# Changing a minibinder against histidinol-phosphatase

The target is histidinol-phosphatase from Cyclobacteriaceae.

Target sequence: MSWTNYHSHYKYCDGVDEIDSHVQKALELGIKSFGFTSHSPVHFENKWSMDSKDLPTYLKEVDHAKTKYAGQIEIYKSLEIDYFPEKTGIIKAFRKDLKLDYTLGSIHFIDAFEDGKPWEIDGPQLVFEKGLQEIYGNDIQKVLRRYFEITVHMLEHDCPNILGHMDKIKMQNHNKFFFDEEATWYKDYLSQTLEVAAQAGTIVEVNTRGLYKKRASETYPGKFGLQRLKELKVPICLNSDSHHPKEIIGEYENTVLLLKELGFRELMVLKDNVWIARPFDQSGINW

Starting binder: SEEERNERRFKRIEKEIEELAEAKKKGMSKADFKAEVKRLEKEIKKLPIIMQVLLERQLGSVERQ

Backbone model:
């Protein structure tokens, strides 16, 4: 039995420590399959995405790790790619031109302020409130609609191998502060998006970071999204979105217990550079 | 090859962005700065999408400095 992680960050974006620290911790944990997904450069400067000049060095470091740890752990080369409709084709281009083993696509920006500054929707709560007010006139339903519309556009036109933390925009919604997640309009947007994911053939990430950071009461996606994934027979993978070696399997045991309760029997893993469905229990995945 | 031509174009534009940053530090007029940014944006649009993203990021950093 083994764990896996296909969503991880280290020093080239908003994570910490050297690549060897992450791989050594993964080896300690008995992990046999592990992917690096540093935040790709985006077409504007921000605090956490990779500098354009660092991209070649990042790719070389991962390629070196693949060789250095060959026979001990399968290391996979990837990026967490921010999707923008005006940059359609970027996910396919990164995969092809950088020879990534897989792609992880995420939505962190849905709009911009009047001065052109991009609006980060899953950063500080005050930033979320400012954009909600200034860009959307406090219309939270339009915000969520736009988020899921961009997600659908990605799935239909530039589909990643993994759809990252697909409902993370709810991160700011503590105790229904902005909206009721039981509302029909929200469930419809979420459900319709997952129907497109099923048709597109992407793997949907089950992301535990909100749990071990104590920022959320659920995974991304939450329980309703997980139930829809099960009903639609969408393949899922388990990821921690680790930013520190200590986080690599954060909340994995509790999450797989929930997944079993919901009727999931398999998780997608990479083995010999091929995605395969494998059985699991609370001690890990039968990789 | 087209890939080699695009690499040369990428490196040329990257150097021109660095030169623009230096010119801005040395007191380039706002009008001349804006005109050069618009010219570079047009040249960047002719490149493959990855190169566009990488250079747009660099150019945006110059605009904000």
């Amino acid at each position: 039995m083994s764990w896996t992680n296909y969503h991880s960050h280290y020093k080239y974006c908003d994570g910490v420590d050297e690549i060897d620290s992450h791989v050594q911790k993964a080896l300690e944990l008995g992990i046999k399959s592990f992917g690096f997904t540093s935040h790709s450069p985006v077409h504007f400067e921000n605090k956490w995405s990779m500098d354009s000049k660092d991209l070649p060095t990042y790719l070389k470091e991962v390629d070196h790790a693949k060789t250095k740890y060959a026979g001990q752990i399968e290391i996979y080369k990837s990026l967490e790619i921010d999707y923008f409709p005006e940059k359609t084709g970027i996910i396919k281009a990164f995969r092809k031109d950088l020879k990534l083993d897989y792609t992880l696509g995420s939505i962190h920006f849905i709009d911009a302020f009047e001065d052109g500054k991009p609006w980060e929707i899953d950063g500080p709560q005050l930033v979320f409130e400012k954009g909600l007010q200034e860009i959307y006139g406090n219309d939270i339903q339009k915000v969520l609609r736009r988020y899921f519309e961009i997600t659908v556009h990605m799935l239909e036109h530039d589909c990643p191998n993994i759809l990252g933390h697909m409902d993370k925009i709810k991160m700011q919604n503590h105790n229904k502060f902005f909206f009721d997640e039981e509302a029909t309009w929200y469930k419809d947007y979420l459900s319709q998006t997952l129907e497109v994911a099923a048709q597109a053939g992407t793997i949907v990430e089950v992301n535990t970071r909100g749990l071990y950071k104590k920022r959320a009461s659920e995974t991304y996606p939450g329980k309703f999204g997980l139930q829809r994934l099960k009903e639609l027979k969408v393949p899922i993978c388990l990821n921690s979105d680790s930013h520190h070696p200590k986080e690599i399997i954060g909340e994995y045991e509790n999450t797989v217990l929930l997944l079993k309760e919901l009727g999931f029997r398999e998780l997608m893993v990479l083995k010999d550079n091929v995605w395969i469905a494998r059985p699991f229990d609370q001690s890990g995945i039968n990789w | 090859s087209e890939e080699e031509r695009n690499e040369r174009r990428f490196k040329r534009i990257e150097k021109e962005i660095e030169e623009l940053a230096e010119a801005k530090k040395k007191g380039m007029s706002k009008a001349d700065f804006k005109a050069e940014v618009k010219r570079l944006e047009k040249e960047i649009k002719k490149l493959p999408i990855i190169m566009q993203v990488l250079l747009e990021r660099q150019l945006g950093s110059v605009e904000r400095q």

All structures here are predicted, and every outcome is computed from them rather than measured.

## Mutant 1

Binder Q58 rests against target S52, while R64 grazes target E45. What do Q58E and R64N do?

Prediction: The pair is predicted to stabilize the complex, and this becomes the working design. E58 stays against S52, and N64 hydrogen-bonds to E45. The shorter amide may suit that acid's position, though neither change is tested alone.

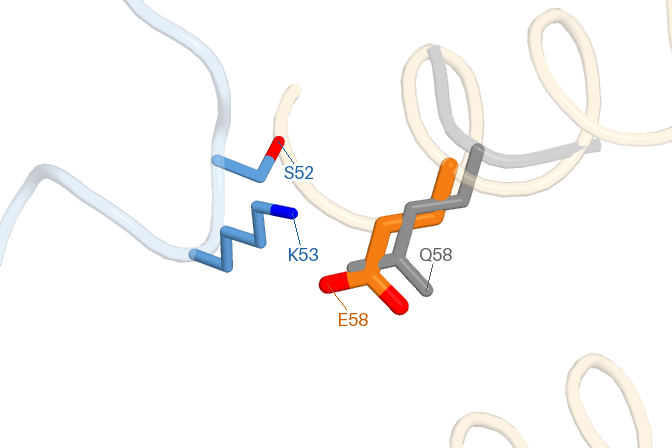
Q58E near target S52 and K53, with the old side chain gray, the new one orange and target residues blue. The close-ups each come from a single predicted structure, whose polar contacts are dashed; some don't hold up in repeat predictions, and the text doesn't count them.

## Mutant 2

Binder I49 contacts target K87 and I90, and I50 contacts target A93, F94 and D97. Binder R57 hydrogen-bonds to the target's F44–M50 loop and pairs with its D51. How does I49H with I50K and R57H fare?

Prediction: Strong destabilization is predicted. No reliable binding arrangement emerges, so new contacts are unknown. Losing both hydrophobic side chains and arginine's reach may remove too much support.

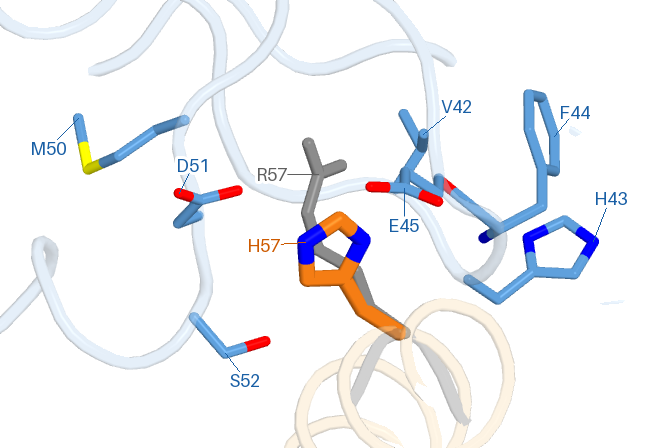
R57H, overlaid on the working design's pose, near target H43, F44 and D51.

## Mutant 3

Binder L54 nestles against target P41, S52 and L55, with a backbone hydrogen bond to S52. Binder E56 touches target H43 and forms a salt bridge with K87. What follows from L54F and E56M?

Prediction: These changes are expected to destabilize the complex greatly. F54 keeps leucine's neighbors but loses the backbone bond, and M56 keeps H43 without the salt bridge. Ring bulk, lost charge or both could be responsible.

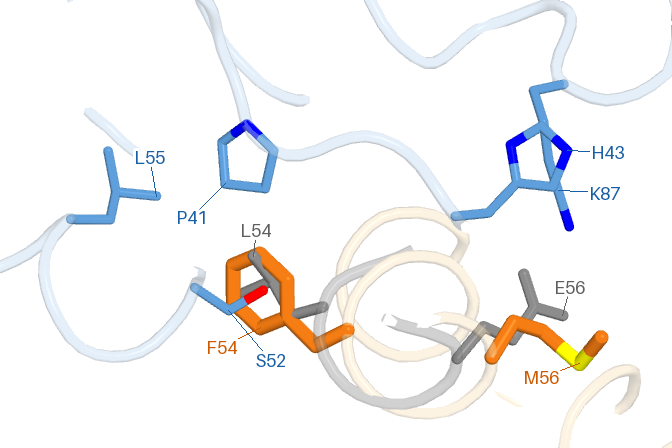
L54F and E56M among target P41, H43, S52, L55 and K87.

## Mutant 4

Binder R57 bonds to target F44, S49, M50 and D51, E58 lies against target S52, and G60 skims target E45. What about R57Q, E58Q and G60S?

Prediction: The mutant is predicted to stabilize the complex and becomes the working design, retaining N64. Q57 hydrogen-bonds to target S52 and the M50 and S52 backbones. The restored Q58 bonds to S52 and touches target K53, while S60 meets F44 and bonds to E45's backbone. Together, these neutral polar contacts seem to outweigh arginine's lost network.

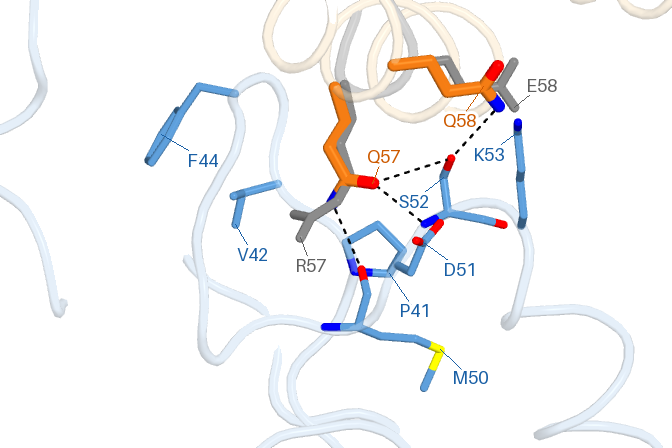
R57Q and E58Q near target M50, D51, S52 and K53.

## Mutant 5

Binder V53 sits among target V42, H43, K87 and I90, Q57 bonds to target M50 and S52, and S61 touches target E45. How do V53L, Q57M and S61R compare?

Prediction: The model predicts destabilization. L53 trades K87 for target P41, and R61 gains a salt bridge with target D51. However, M57 lacks glutamine's hydrogen bonds and binder L54 loses its backbone bond, which may cost more than the bridge provides.

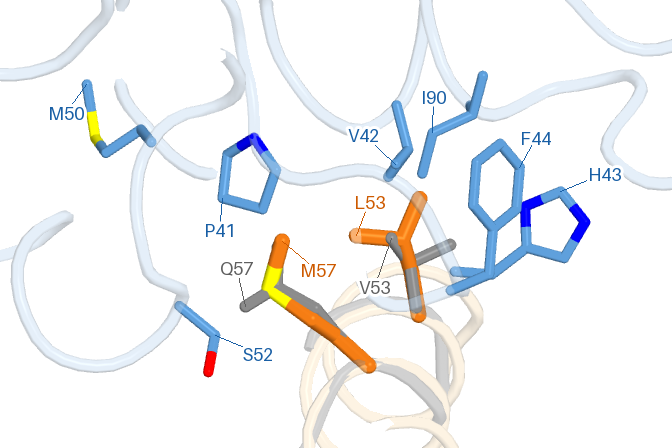
Q57M and V53L near target P41, V42, M50, S52 and I90.

## Mutant 6

Binder Q57 bonds to target M50 and S52, and S60 to target E45's backbone. What happens with Q57I and S60D?

Prediction: A large predicted destabilization follows. I57 contacts only target F44. D60 keeps the backbone bond but places a negative charge beside E45. Repulsion and lost hydrogen bonding probably both contribute.

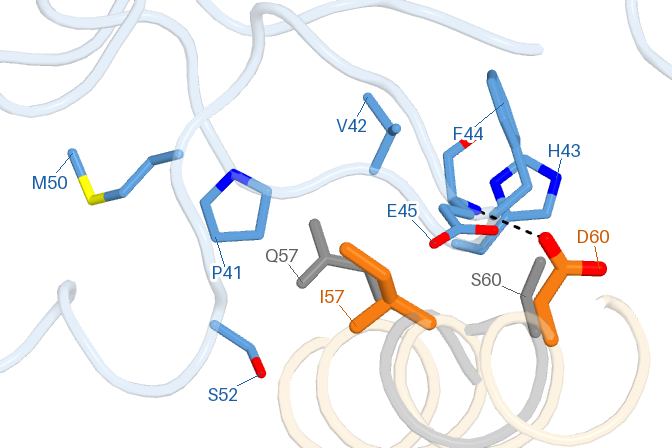
Q57I and S60D near target F44, E45, M50 and S52.

## Mutant 7

Binder V53 contacts target V42, H43, K87 and I90, while S60 and S61 lie against target E45. What is the effect of V53I, S60G and S61G?

Prediction: The trio is predicted to destabilize the complex. I53 keeps valine's partners, but the glycines hardly reach E45. Adjacent glycines may also loosen the helix.

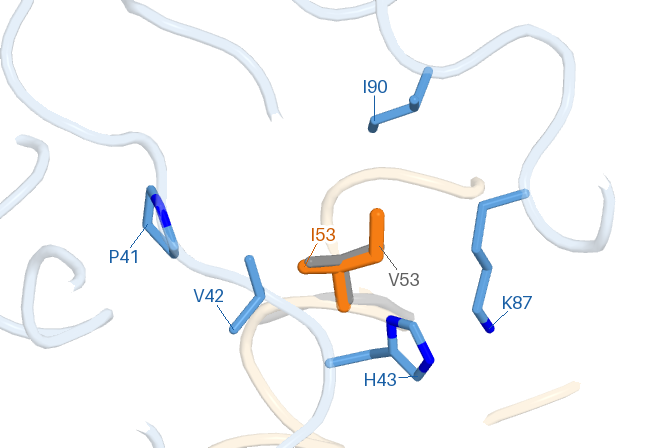
V53I among target V42, H43, K87 and I90.

## Mutant 8

Binder Q52 brushes target K87, L54 fits against target P41, S52 and L55, and S60 bonds to target E45. Where do Q52E, L54N and S60V lead?

Prediction: The modelled complex is sharply destabilized, although E52 gains a salt bridge with K87. N54 retains only contact with S52, without the backbone bond, and V60 scarcely meets the target. Lost hydrophobic packing at 54 is a likely contributor.

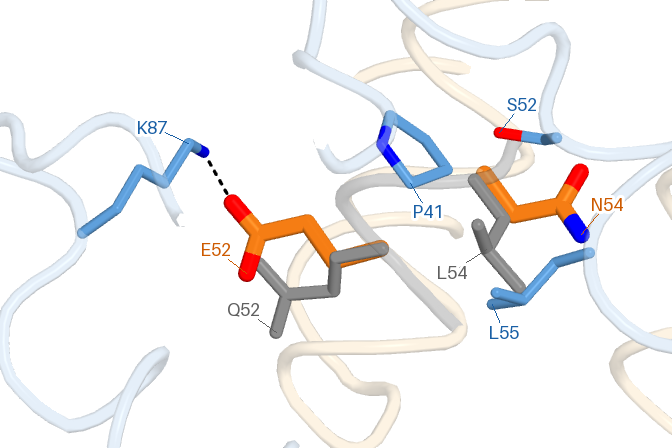
L54N and Q52E near target P41, S52, L55 and K87.

## Mutant 9

Binder E14 grazes target K53, Q57 bonds to target M50 and S52, and S60 bonds to target E45. What do E14L, Q57M and S60K bring?

Prediction: They are expected to destabilize the complex. L14 remains peripheral, M57 touches target D51 and S52 without hydrogen bonding, and K60 meets only target F44. As in mutant 5, methionine seems a poor substitute for the amide.

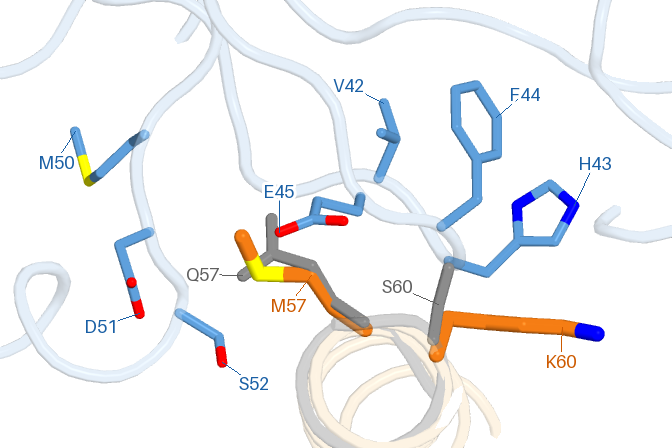
Q57M and S60K near target F44, E45, D51 and S52.

## Mutant 10

Binder I49 touches target K87 and I90, I50 touches target A93, F94 and D97, and S60 bonds to target E45. How does I49L with I50V and S60G perform?

Prediction: Predicted stability is essentially unchanged, and the working design stays. L49 and V50 keep those partners, with L49 adding target G89. G60 loses the bond, so serine appears dispensable here, unless the other changes compensate.

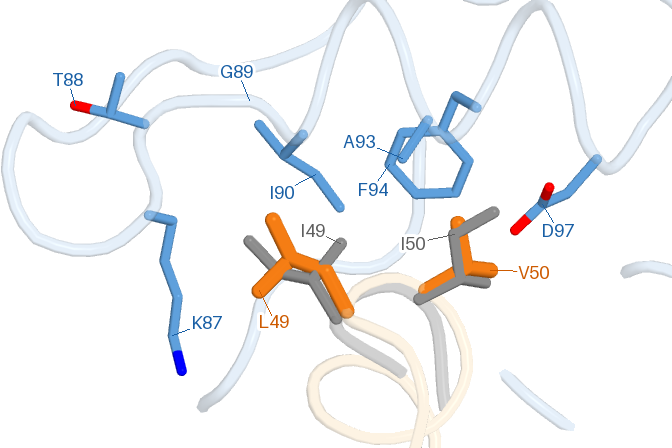
I49L and I50V near target K87, G89, I90, A93, F94 and D97.

## Mutant 11

Binder I50 lies on target A93, F94 and D97, L54 on target P41, S52 and L55, and Q57 bonds to target M50 and S52. What results from I50T, L54K and Q57N?

Prediction: Destabilization is predicted. T50 adds a hydrogen bond to D97, and N57 exchanges M50 for the target's V42 and F44 backbones. K54 keeps its backbone bond but leaves P41 and L55. The new polar contacts apparently cannot replace hydrophobic packing.

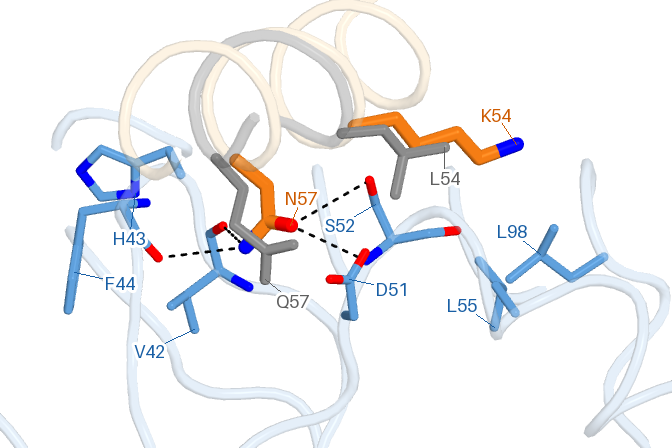
Q57N and L54K near target V42, F44, S52 and L55.

## Mutant 12

Binder L54 contacts target P41, S52 and L55, and S60 contacts target F44 and E45. What about L54H and S60A?

Prediction: This pair is predicted to destabilize the complex severely. H54 hydrogen-bonds to S52 and touches target K53, but gives up P41, L55 and the backbone bond. A60 keeps only F44. Since mutant 10 tolerates losing the serine, histidine is the likelier cause.

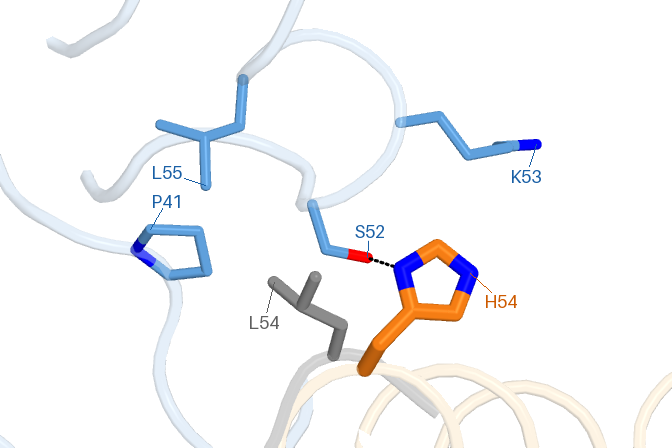
L54H near target P41, S52, K53 and L55.

## Mutant 13

Binder I49 rests on target K87 and I90, E56 pairs with that lysine, and Q57 bonds to target M50 and S52. How do I49R, E56Q and Q57E fare?

Prediction: The calculation points to major destabilization, with no dependable placement of the binder. R49 might repel K87, Q56 cannot form the salt bridge, and E57 cannot donate side-chain hydrogen bonds to backbone carbonyls. These explanations remain conjecture.

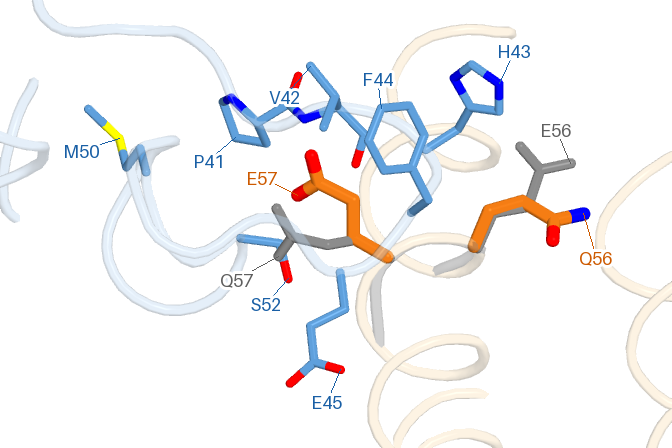
Q57E and E56Q, overlaid on the working design's pose, near target H43, M50 and S52.

## Mutant 14

Binder Q57 and Q58 hydrogen-bond to target S52, and S60 to target E45. What follows from Q57V, Q58D and S60L?

Prediction: The complex is heavily destabilized in the model, and the binder shifts. V57 now touches target K87 and I90, D58 pairs with K87, and L60 finds no consistent partner. The lost hydrogen bonds may have helped position the helix.

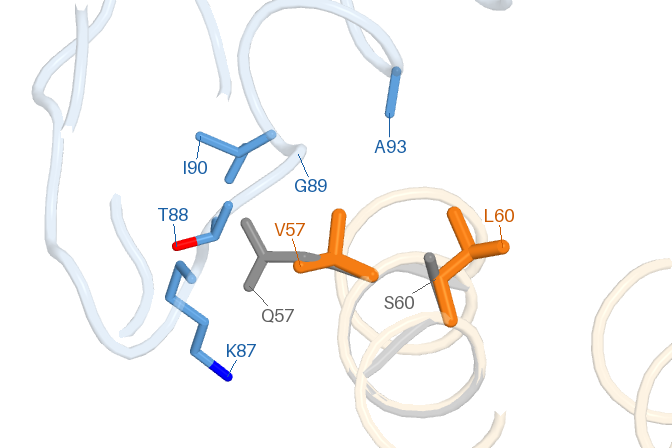
Q57V and S60L near target K87 and I90, with the earlier binder overlaid on the mutant's pose.

## Mutant 15

Binder I50 meets target A93, F94 and D97, while S60 meets target F44 and E45. What do I50M and S60I do?

Prediction: They are predicted to destabilize the complex. M50 in the binder swaps A93 for target L98, and I60 loses E45. The longer methionine may fit less snugly, but the contacts do not settle the cause.

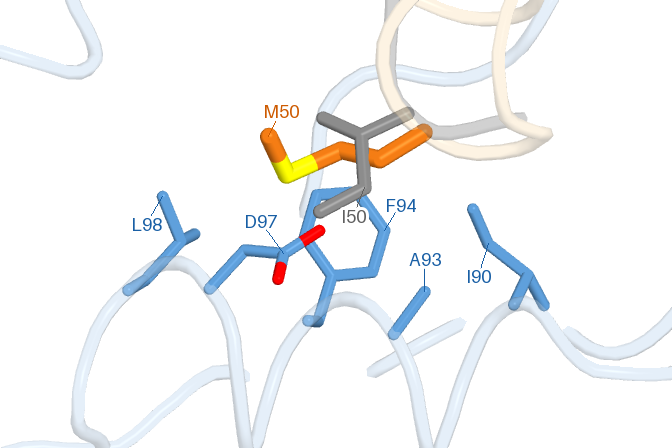
I50M near target A93, F94, D97 and L98.

## Mutant 16

Binder L54 sits against target P41, S52 and L55, and S61 against target E45. What is the effect of L54Q and S61N?

Prediction: A destabilized complex is expected. N61 still touches E45. Q54 keeps the backbone bond to S52 but loses P41 and L55, again suggesting that this spot prefers leucine's hydrophobic shape.

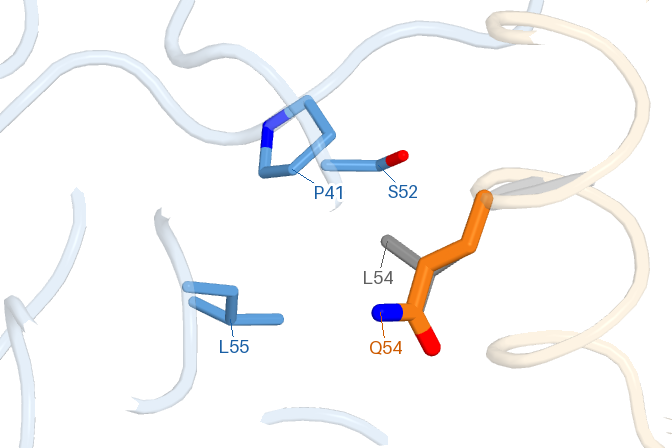
L54Q near target P41, S52 and L55.

## What this target wants

Mutant 4 is the best design, differing from the start by R57Q, G60S and R64N.

Final binder: SEEERNERRFKRIEKEIEELAEAKKKGMSKADFKAEVKRLEKEIKKLPIIMQVLLEQQLSSVENQ

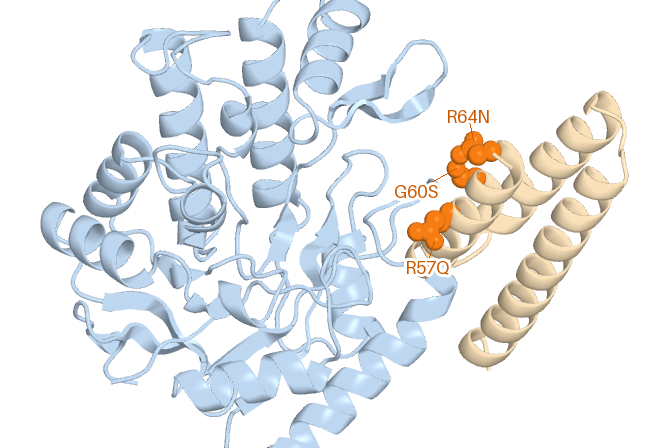
The final complex, with the target pale blue, the binder pale orange and the changed side chains as orange spheres.

The predictions favor a third binder helix with hydrophobic side chains followed by polar ones. Positions 49 and 50 suit branched aliphatic residues against target I90, A93 and F94, and valine at 53 fits beside target V42 and H43. Leucine is favored at 54, against target P41 and L55. Every mutant replacing it is predicted to be less stable, most severely when its backbone bond to target S52 also disappears.

Farther along, the predictions favor glutamate at 56 for target K87, glutamines at 57 and 58 around target S52, and small neutral polar residues at 60, 61 and 64 beside target E45. Because changes come in groups, these individual preferences are inferred. The predictions argue against charges at 49 and 50, rings or polar side chains at 54, hydrophobic residues at 57, and an acid at 60.